# A three-helix minibinder against a taro papain-family domain

The surface covered by this binder included a strand bearing phenylalanine, isoleucine and tyrosine side chains, a loop with a tryptophan, and a neighboring segment of mixed polar and nonpolar residues. It belonged to a peptidase C1A papain C-terminal domain-containing protein from Colocasia esculenta. Nothing was tested at the bench; all structures and effects on binding were a model's predictions.

Target sequence: MGIDTDTNYPYTDKQGTCKADRNQEVTIDRHAMVPPYNEKALRKQVAKQPVGSGLDASGHEFQLYTGGIHRAPCTTIRNHAVTIVGYDSEASEDYWIIKNTYGKKWGEEGYLKLPRNVAERDGKCGIAQWPLYPKKSQNPKSSQSILFTIEGKIYVL

Starting binder: MNYEKIKKDFIESLKKVQKQFDLSDEELKELIEGSRSSLEDIEKSDDPEKIDRIIVFMIKDVGMFLQ

Helix 1 of the 67-residue binder lay along target residues 144–151, helix 2 passed target Met33 and Trp130, and helix 3 spanned target residues 77–81 and Tyr155. Each mutant was compared with the template, the best design up to that point.

## The Phe148 strand, Trp130 and the start of helix 3

S35R with I59L was expected to hurt. Binder Ile59 had rested against target Phe148, Tyr155 and Leu157, while Ser35 only grazed target Trp130. The mutant could not be placed reliably, so its contacts offered no explanation, and the starting design remained the template.

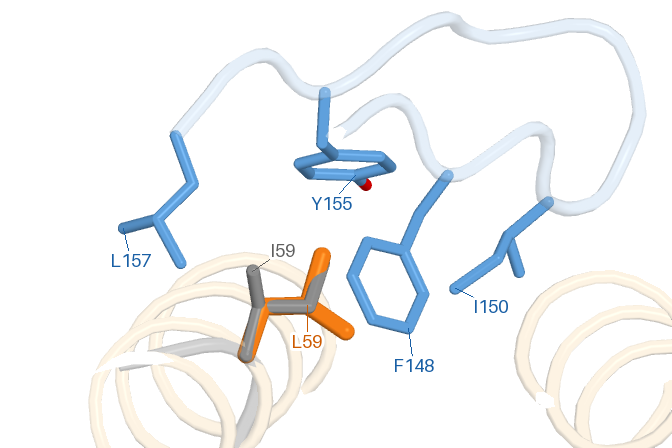
I59L near target Phe148, Ile150, Tyr155 and Leu157, with the mutant laid onto the earlier pose (old side chain gray, new orange, target residues blue). Each close-up shows one of several predicted models, with close polar atoms joined by dashes; the text follows the consensus of the predictions, so the two can differ.

With E30Y and D41N, the modelled interface improved greatly. Binder Glu30 had leaned on target Met33 alone; tyrosine also reached Val34, Pro36 and Trp130, hydrogen-bonding to Trp130 and the Val34 backbone. Binder Asn41 kept aspartate's contact with target Ile77 and added a hydrogen bond to the Thr76 backbone. An aromatic ring with a polar tip plausibly suited this largely nonpolar patch better than a carboxylate, although the credit could not be divided. Both substitutions were carried forward.

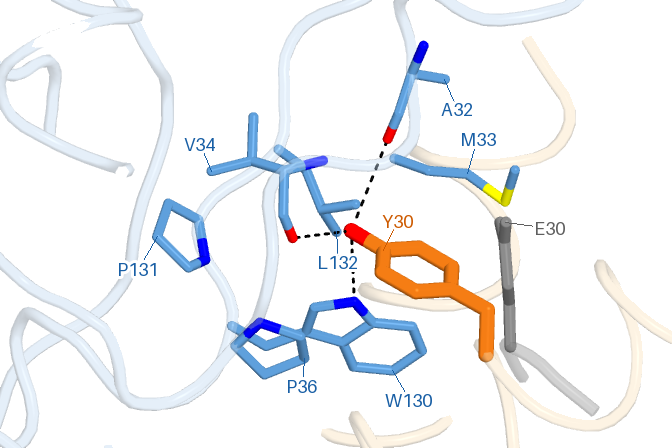
E30Y beside target Met33, Val34, Pro36 and Trp130.

The K50L/D52E mutant was far more likely to bind, by the model. Binder Lys50 had merely brushed target Ile77, whereas leucine settled against Asn79. Binder Glu52 preserved aspartate's salt bridge to target Lys153 and hydrogen bond to Tyr155, and the longer side chain also lay against that tyrosine. Added packing without loss of the charge pair may have helped, but the pose also shifted, costing binder Tyr30 its bond to target Val34. This mutant became the template.

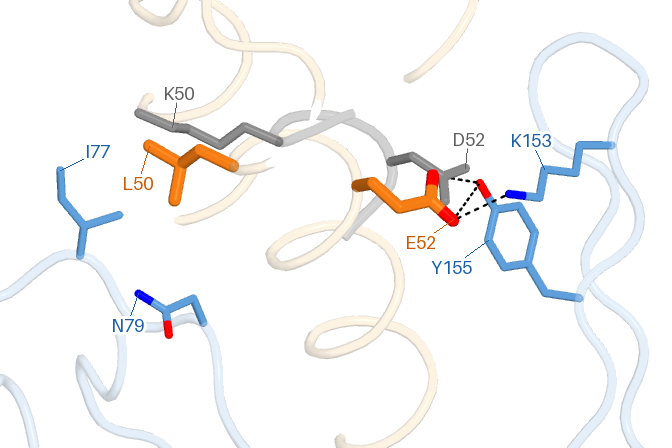
D52E and K50L with target Ile77, Asn79, Lys153 and Tyr155.

## The flanks of the site and the end of helix 3

S13F with E27R was computed to be unfavorable. Binder Phe13 met target Phe148 and Leu157 but gave up serine's hydrogen bond to the Thr149 backbone. Binder Phe10, Leu14 and Val17 all lost Phe148, suggesting that the new ring displaced its neighbors. Binder residue 27 stayed marginal, exchanging a light touch on target His31 for others on Asp29 and Lys135.

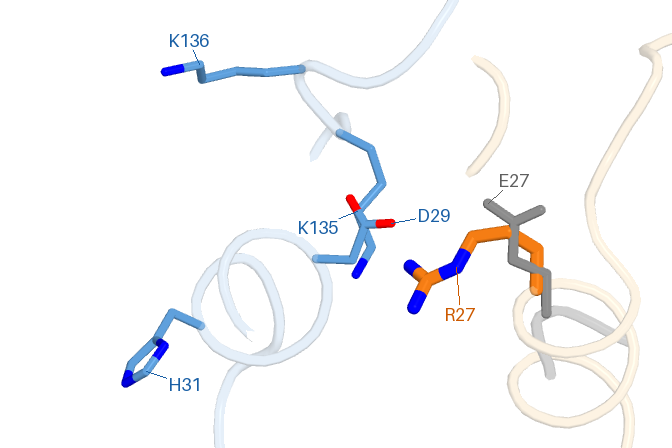
E27R near target Asp29, His31, Lys135 and Lys136.

The modelled interface deteriorated with E26D and F65H. Neither acid at binder position 26 held a lasting contact, and histidine, like phenylalanine before it, only skimmed the region around target Leu132. Binder Gln67 lost target Pro134, but such small changes did not readily explain the result.

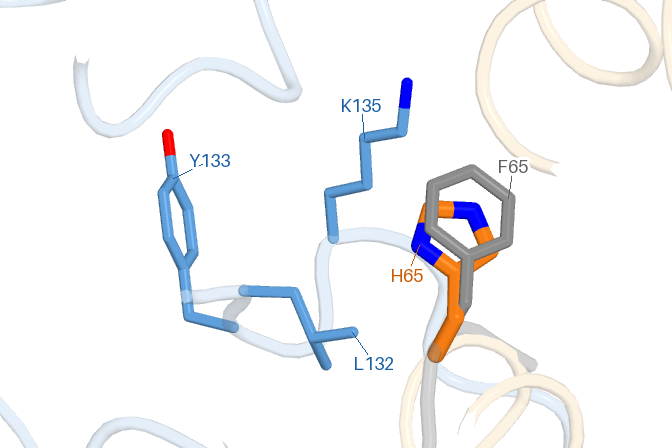
F65H beside target Leu132, Tyr133 and Lys135.

S37W and G63Y together were expected to hurt badly. Binder Trp37 engaged target Tyr37, Gln129 and Trp130, and binder Tyr63 pressed on target Ile146 and Leu157, which glycine had scarcely reached. However, the hydrogen bonds from binder Ser37 and the Gly34 backbone to target Arg78 vanished. The added bulk apparently did not make up for these polar contacts.

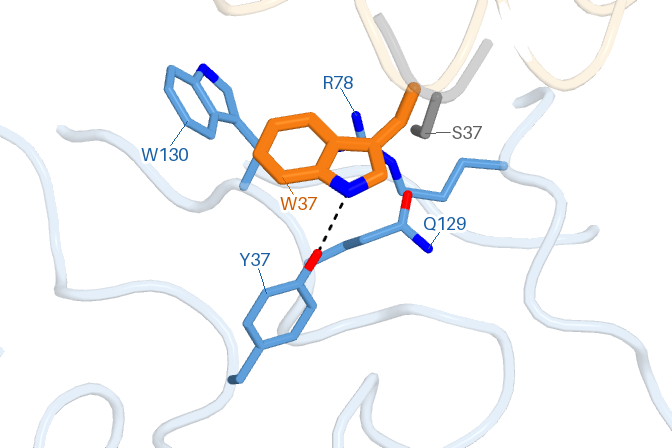
S37W among target Tyr37, Arg78, Gln129 and Trp130.

V62G with L66F made the design less likely to bind, by the model. Glycine removed binder Val62's contact with target Phe148, while binder Phe66 remained as peripheral to target Ile146 as leucine had been. Lost nonpolar cover and glycine's poor helix propensity were both plausible causes.

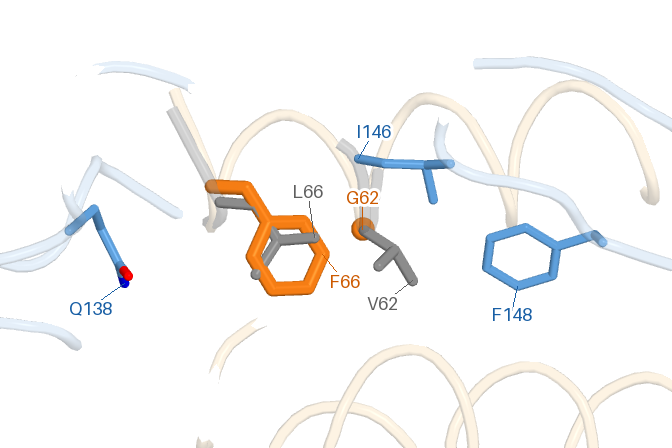
L66F and V62G near target Gln138, Ile146 and Phe148.

## Target residues 77–81 and the surrounding contacts

E27D with I54G was computed to be highly unfavorable. Binder Ile54 had lain against target Ile77 and Asn79; glycine held neither, and the pose moved. Binder Asp27 lost only a faint contact with target His31, so the missing isoleucine seemed the likelier cause.

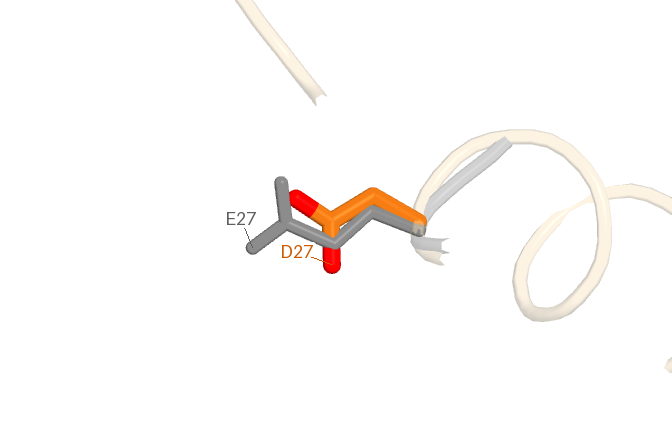
E27D, with the old binder laid onto the new pose and no target residue close enough to be drawn.

For Y30K with R53I, the modelled interface deteriorated sharply. The substitutions removed the binder ring that covered target Met33 and Trp130 and the binder arginine that hydrogen-bonded to target Asn79. No dependable pose emerged to show which mattered more.

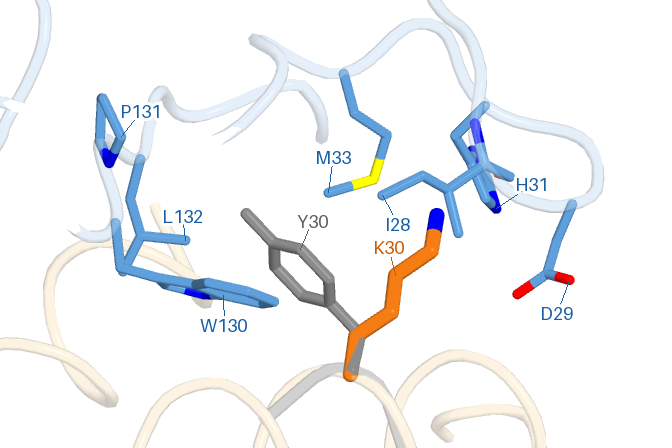
Y30K near target Met33, Trp130 and Leu132, with the mutant laid onto the earlier pose.

The E26Q/R53L mutant was much less likely to bind, by the model. It too lacked a trustworthy pose. Since binder Glu26 had no persistent partner, suspicion fell on the loss of binder Arg53, whose hydrogen bond to target Asn79 a leucine side chain could not reproduce.

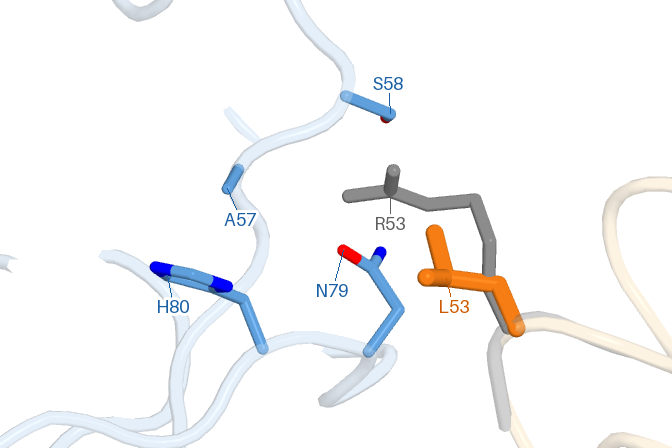
R53L near target Ser58, Asn79 and His80, with the mutant laid onto the earlier pose.

L14Q and I59R were expected to hurt considerably. Binder Gln14 nearly let go of target Phe148, which leucine had covered. Binder Arg59 kept isoleucine's partners and added a hydrogen bond to the target's Val156 backbone, while binder Gln20 lost its bonds to target Gln144 and Ser145. Placing polar and charged groups in a hydrophobic cluster probably carried a desolvation cost.

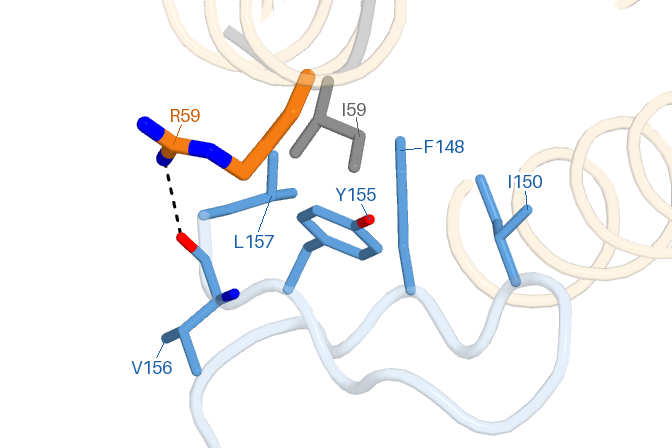
I59R among target Phe148, Ile150, Tyr155, Val156 and Leu157.

K5R with F65L was computed to be unfavorable. Binder Arg5 lay against target Glu151 as lysine had, and binder Leu65 sat against target His31 and Leu132, more closely engaged than phenylalanine. Apart from binder Gln67 losing target Pro134, the contacts gave no reason for the decline.

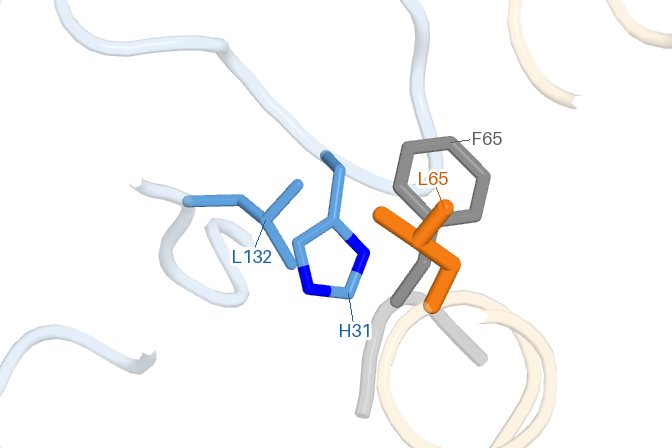
F65L beside target His31 and Leu132.

The modelled interface deteriorated with E27S and I54V. Binder Ser27 gained a hydrogen bond to target Asp29, but binder Val54 only brushed target Ile77 and Arg78, losing isoleucine's hold on Ile77 and Asn79. Together with the larger decline for glycine, this suggested that position 54 needed isoleucine's reach.

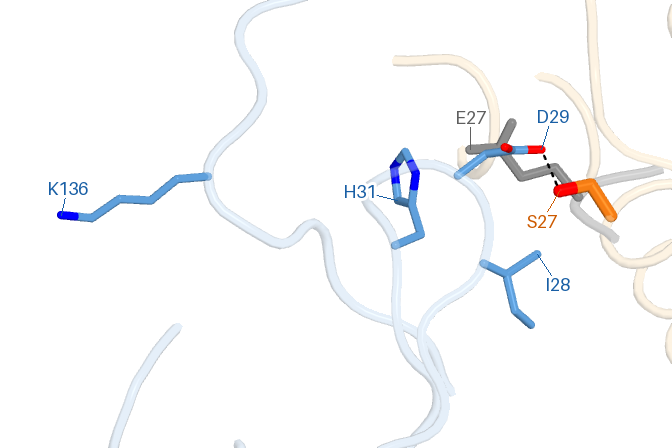
E27S near target Ile28, Asp29, His31 and Lys136.

F57L with D61Q was expected to help. Binder Leu57 retained phenylalanine's contacts with target residues 78–81, though not Gly54. Binder Asp61 had hardly reached target Trp130 and Leu132; glutamine lay against both and hydrogen-bonded to Arg78 and the Trp130 backbone. Binder Met64 also gained target Ser53 and Ala81. A longer amide, able to donate as well as accept hydrogen bonds, plausibly fitted this pocket better, though neither substitution was tried alone. Both entered the template.

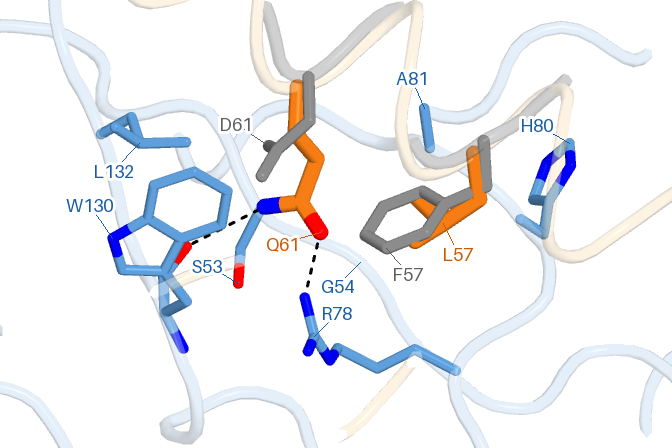
F57L and D61Q with target Arg78, His80, Ala81, Trp130 and Leu132.

R53F and L57I were computed to be strongly unfavorable. Binder Phe53 touched target Asn79 as arginine had, but binder Ile57 kept only Asn79 of leucine's partners. The pose shifted, breaking the bond between binder Ser37 and target Arg78 and the salt bridge between binder Glu27 and target Lys135. Branching close to the backbone may have suited position 57 poorly.

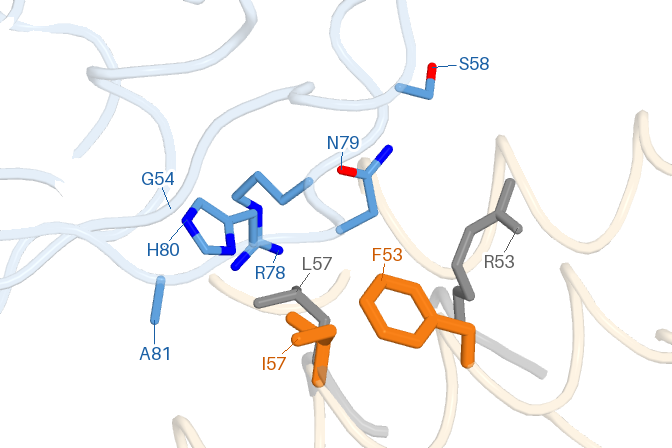
L57I and R53F near target Arg78, Asn79, His80 and Ala81.

## Trp130, Phe148 and their neighbors

The M1L/G34L mutant was less likely to bind, by the model. Binder residue 1 lost only a glancing contact with target Glu151. Binder Leu34 met target Trp130 and Leu132, where glycine had contributed little, but binder Leu31 and Gln61 lost their packing against Trp130. The new side chain may have crowded an already occupied surface.

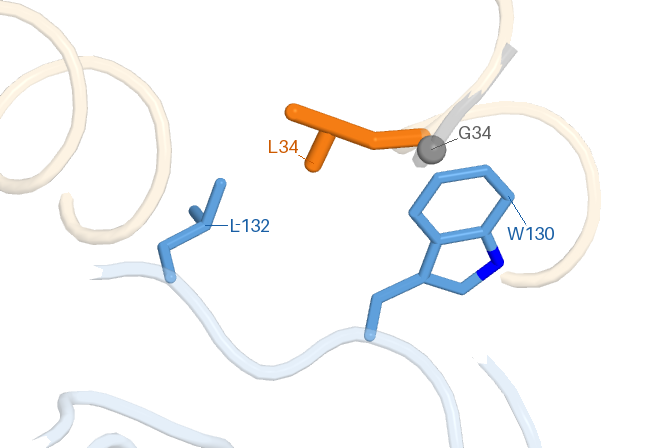
G34L against target Trp130 and Leu132.

With L14E and Q20M, the modelled interface deteriorated severely. Binder Leu14 had covered target Phe148, and binder Gln20 had hydrogen-bonded to the target's Ser145 backbone. The mutant's position was too uncertain to interpret, although a carboxylate would be an even poorer partner for that ring than glutamine.

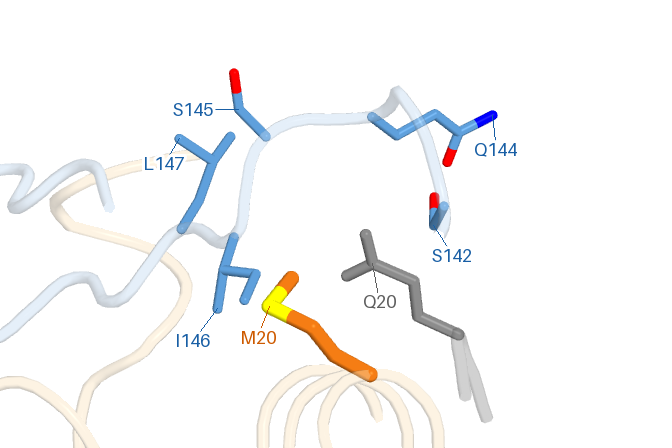
Q20M near target Gln144, Ser145 and Ile146, with the mutant laid onto the earlier pose.

R53E with I59L was expected to hurt greatly. Binder Leu59 kept isoleucine's partners and added target Ile150, whereas binder Glu53 all but left target Asn79, which binder Leu50 also lost. That pointed toward position 53, though I59L had appeared in an earlier unfavorable mutant and could not be cleared.

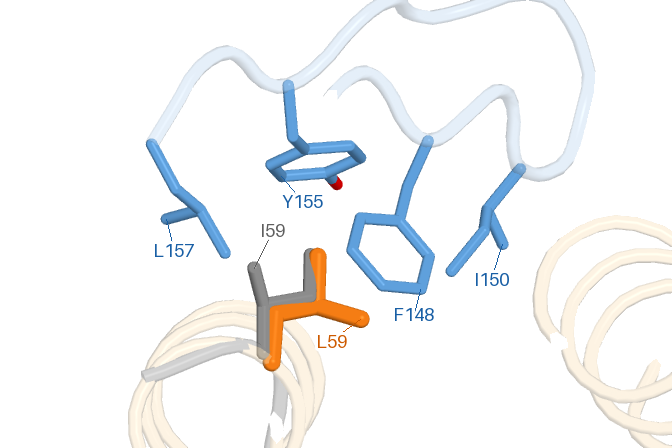
I59L among target Phe148, Ile150, Tyr155 and Leu157.

## The interface as a whole

The best design carried E30Y, D41N, K50L, D52E, F57L and D61Q. It had a confidently predicted interface and was far more likely to bind than the starting design, by the model.

Final binder: MNYEKIKKDFIESLKKVQKQFDLSDEELKYLIEGSRSSLENIEKSDDPELIERIIVLMIKQVGMFLQ

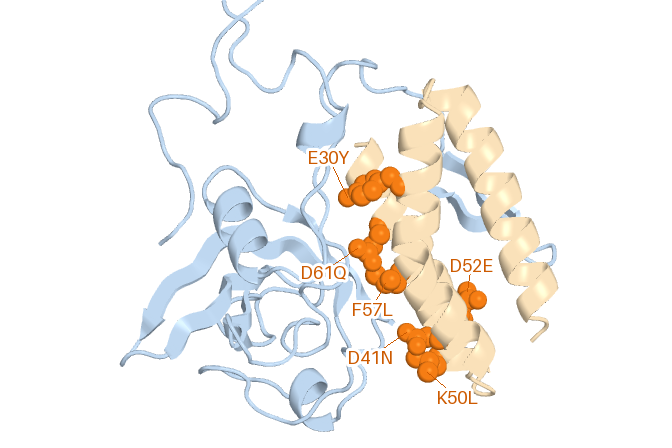
The final complex, with the target pale blue, the binder pale orange and the side chains that differ from the start as orange spheres.

The predictions favored nonpolar cover for target Phe148, Ile150 and Tyr155, supplied by binder Phe10, Leu14, Val17, Ile55, Ile59 and Val62. Small polar Ser13 and the amide of Gln20 bonded to the adjacent target backbone, and binder Glu52 paired with target Lys153. Around target Trp130 and Arg78, the preferred binder residues were aromatic Tyr30 and hydrogen-bonding Ser37 and Gln61. Along target residues 77–81, they were Asn41, the aliphatic Leu50, Ile54 and Leu57, and Arg53, whose every replacement came with a large predicted decline.

Because substitutions came in pairs, these assignments remained inferences. The predictions argued against polar or charged groups at binder positions 14 and 59, smaller side chains at 54 and 62, isoleucine at 57, and added bulk at 13, 34, 37 and 63, where new contacts came with the loss of existing ones.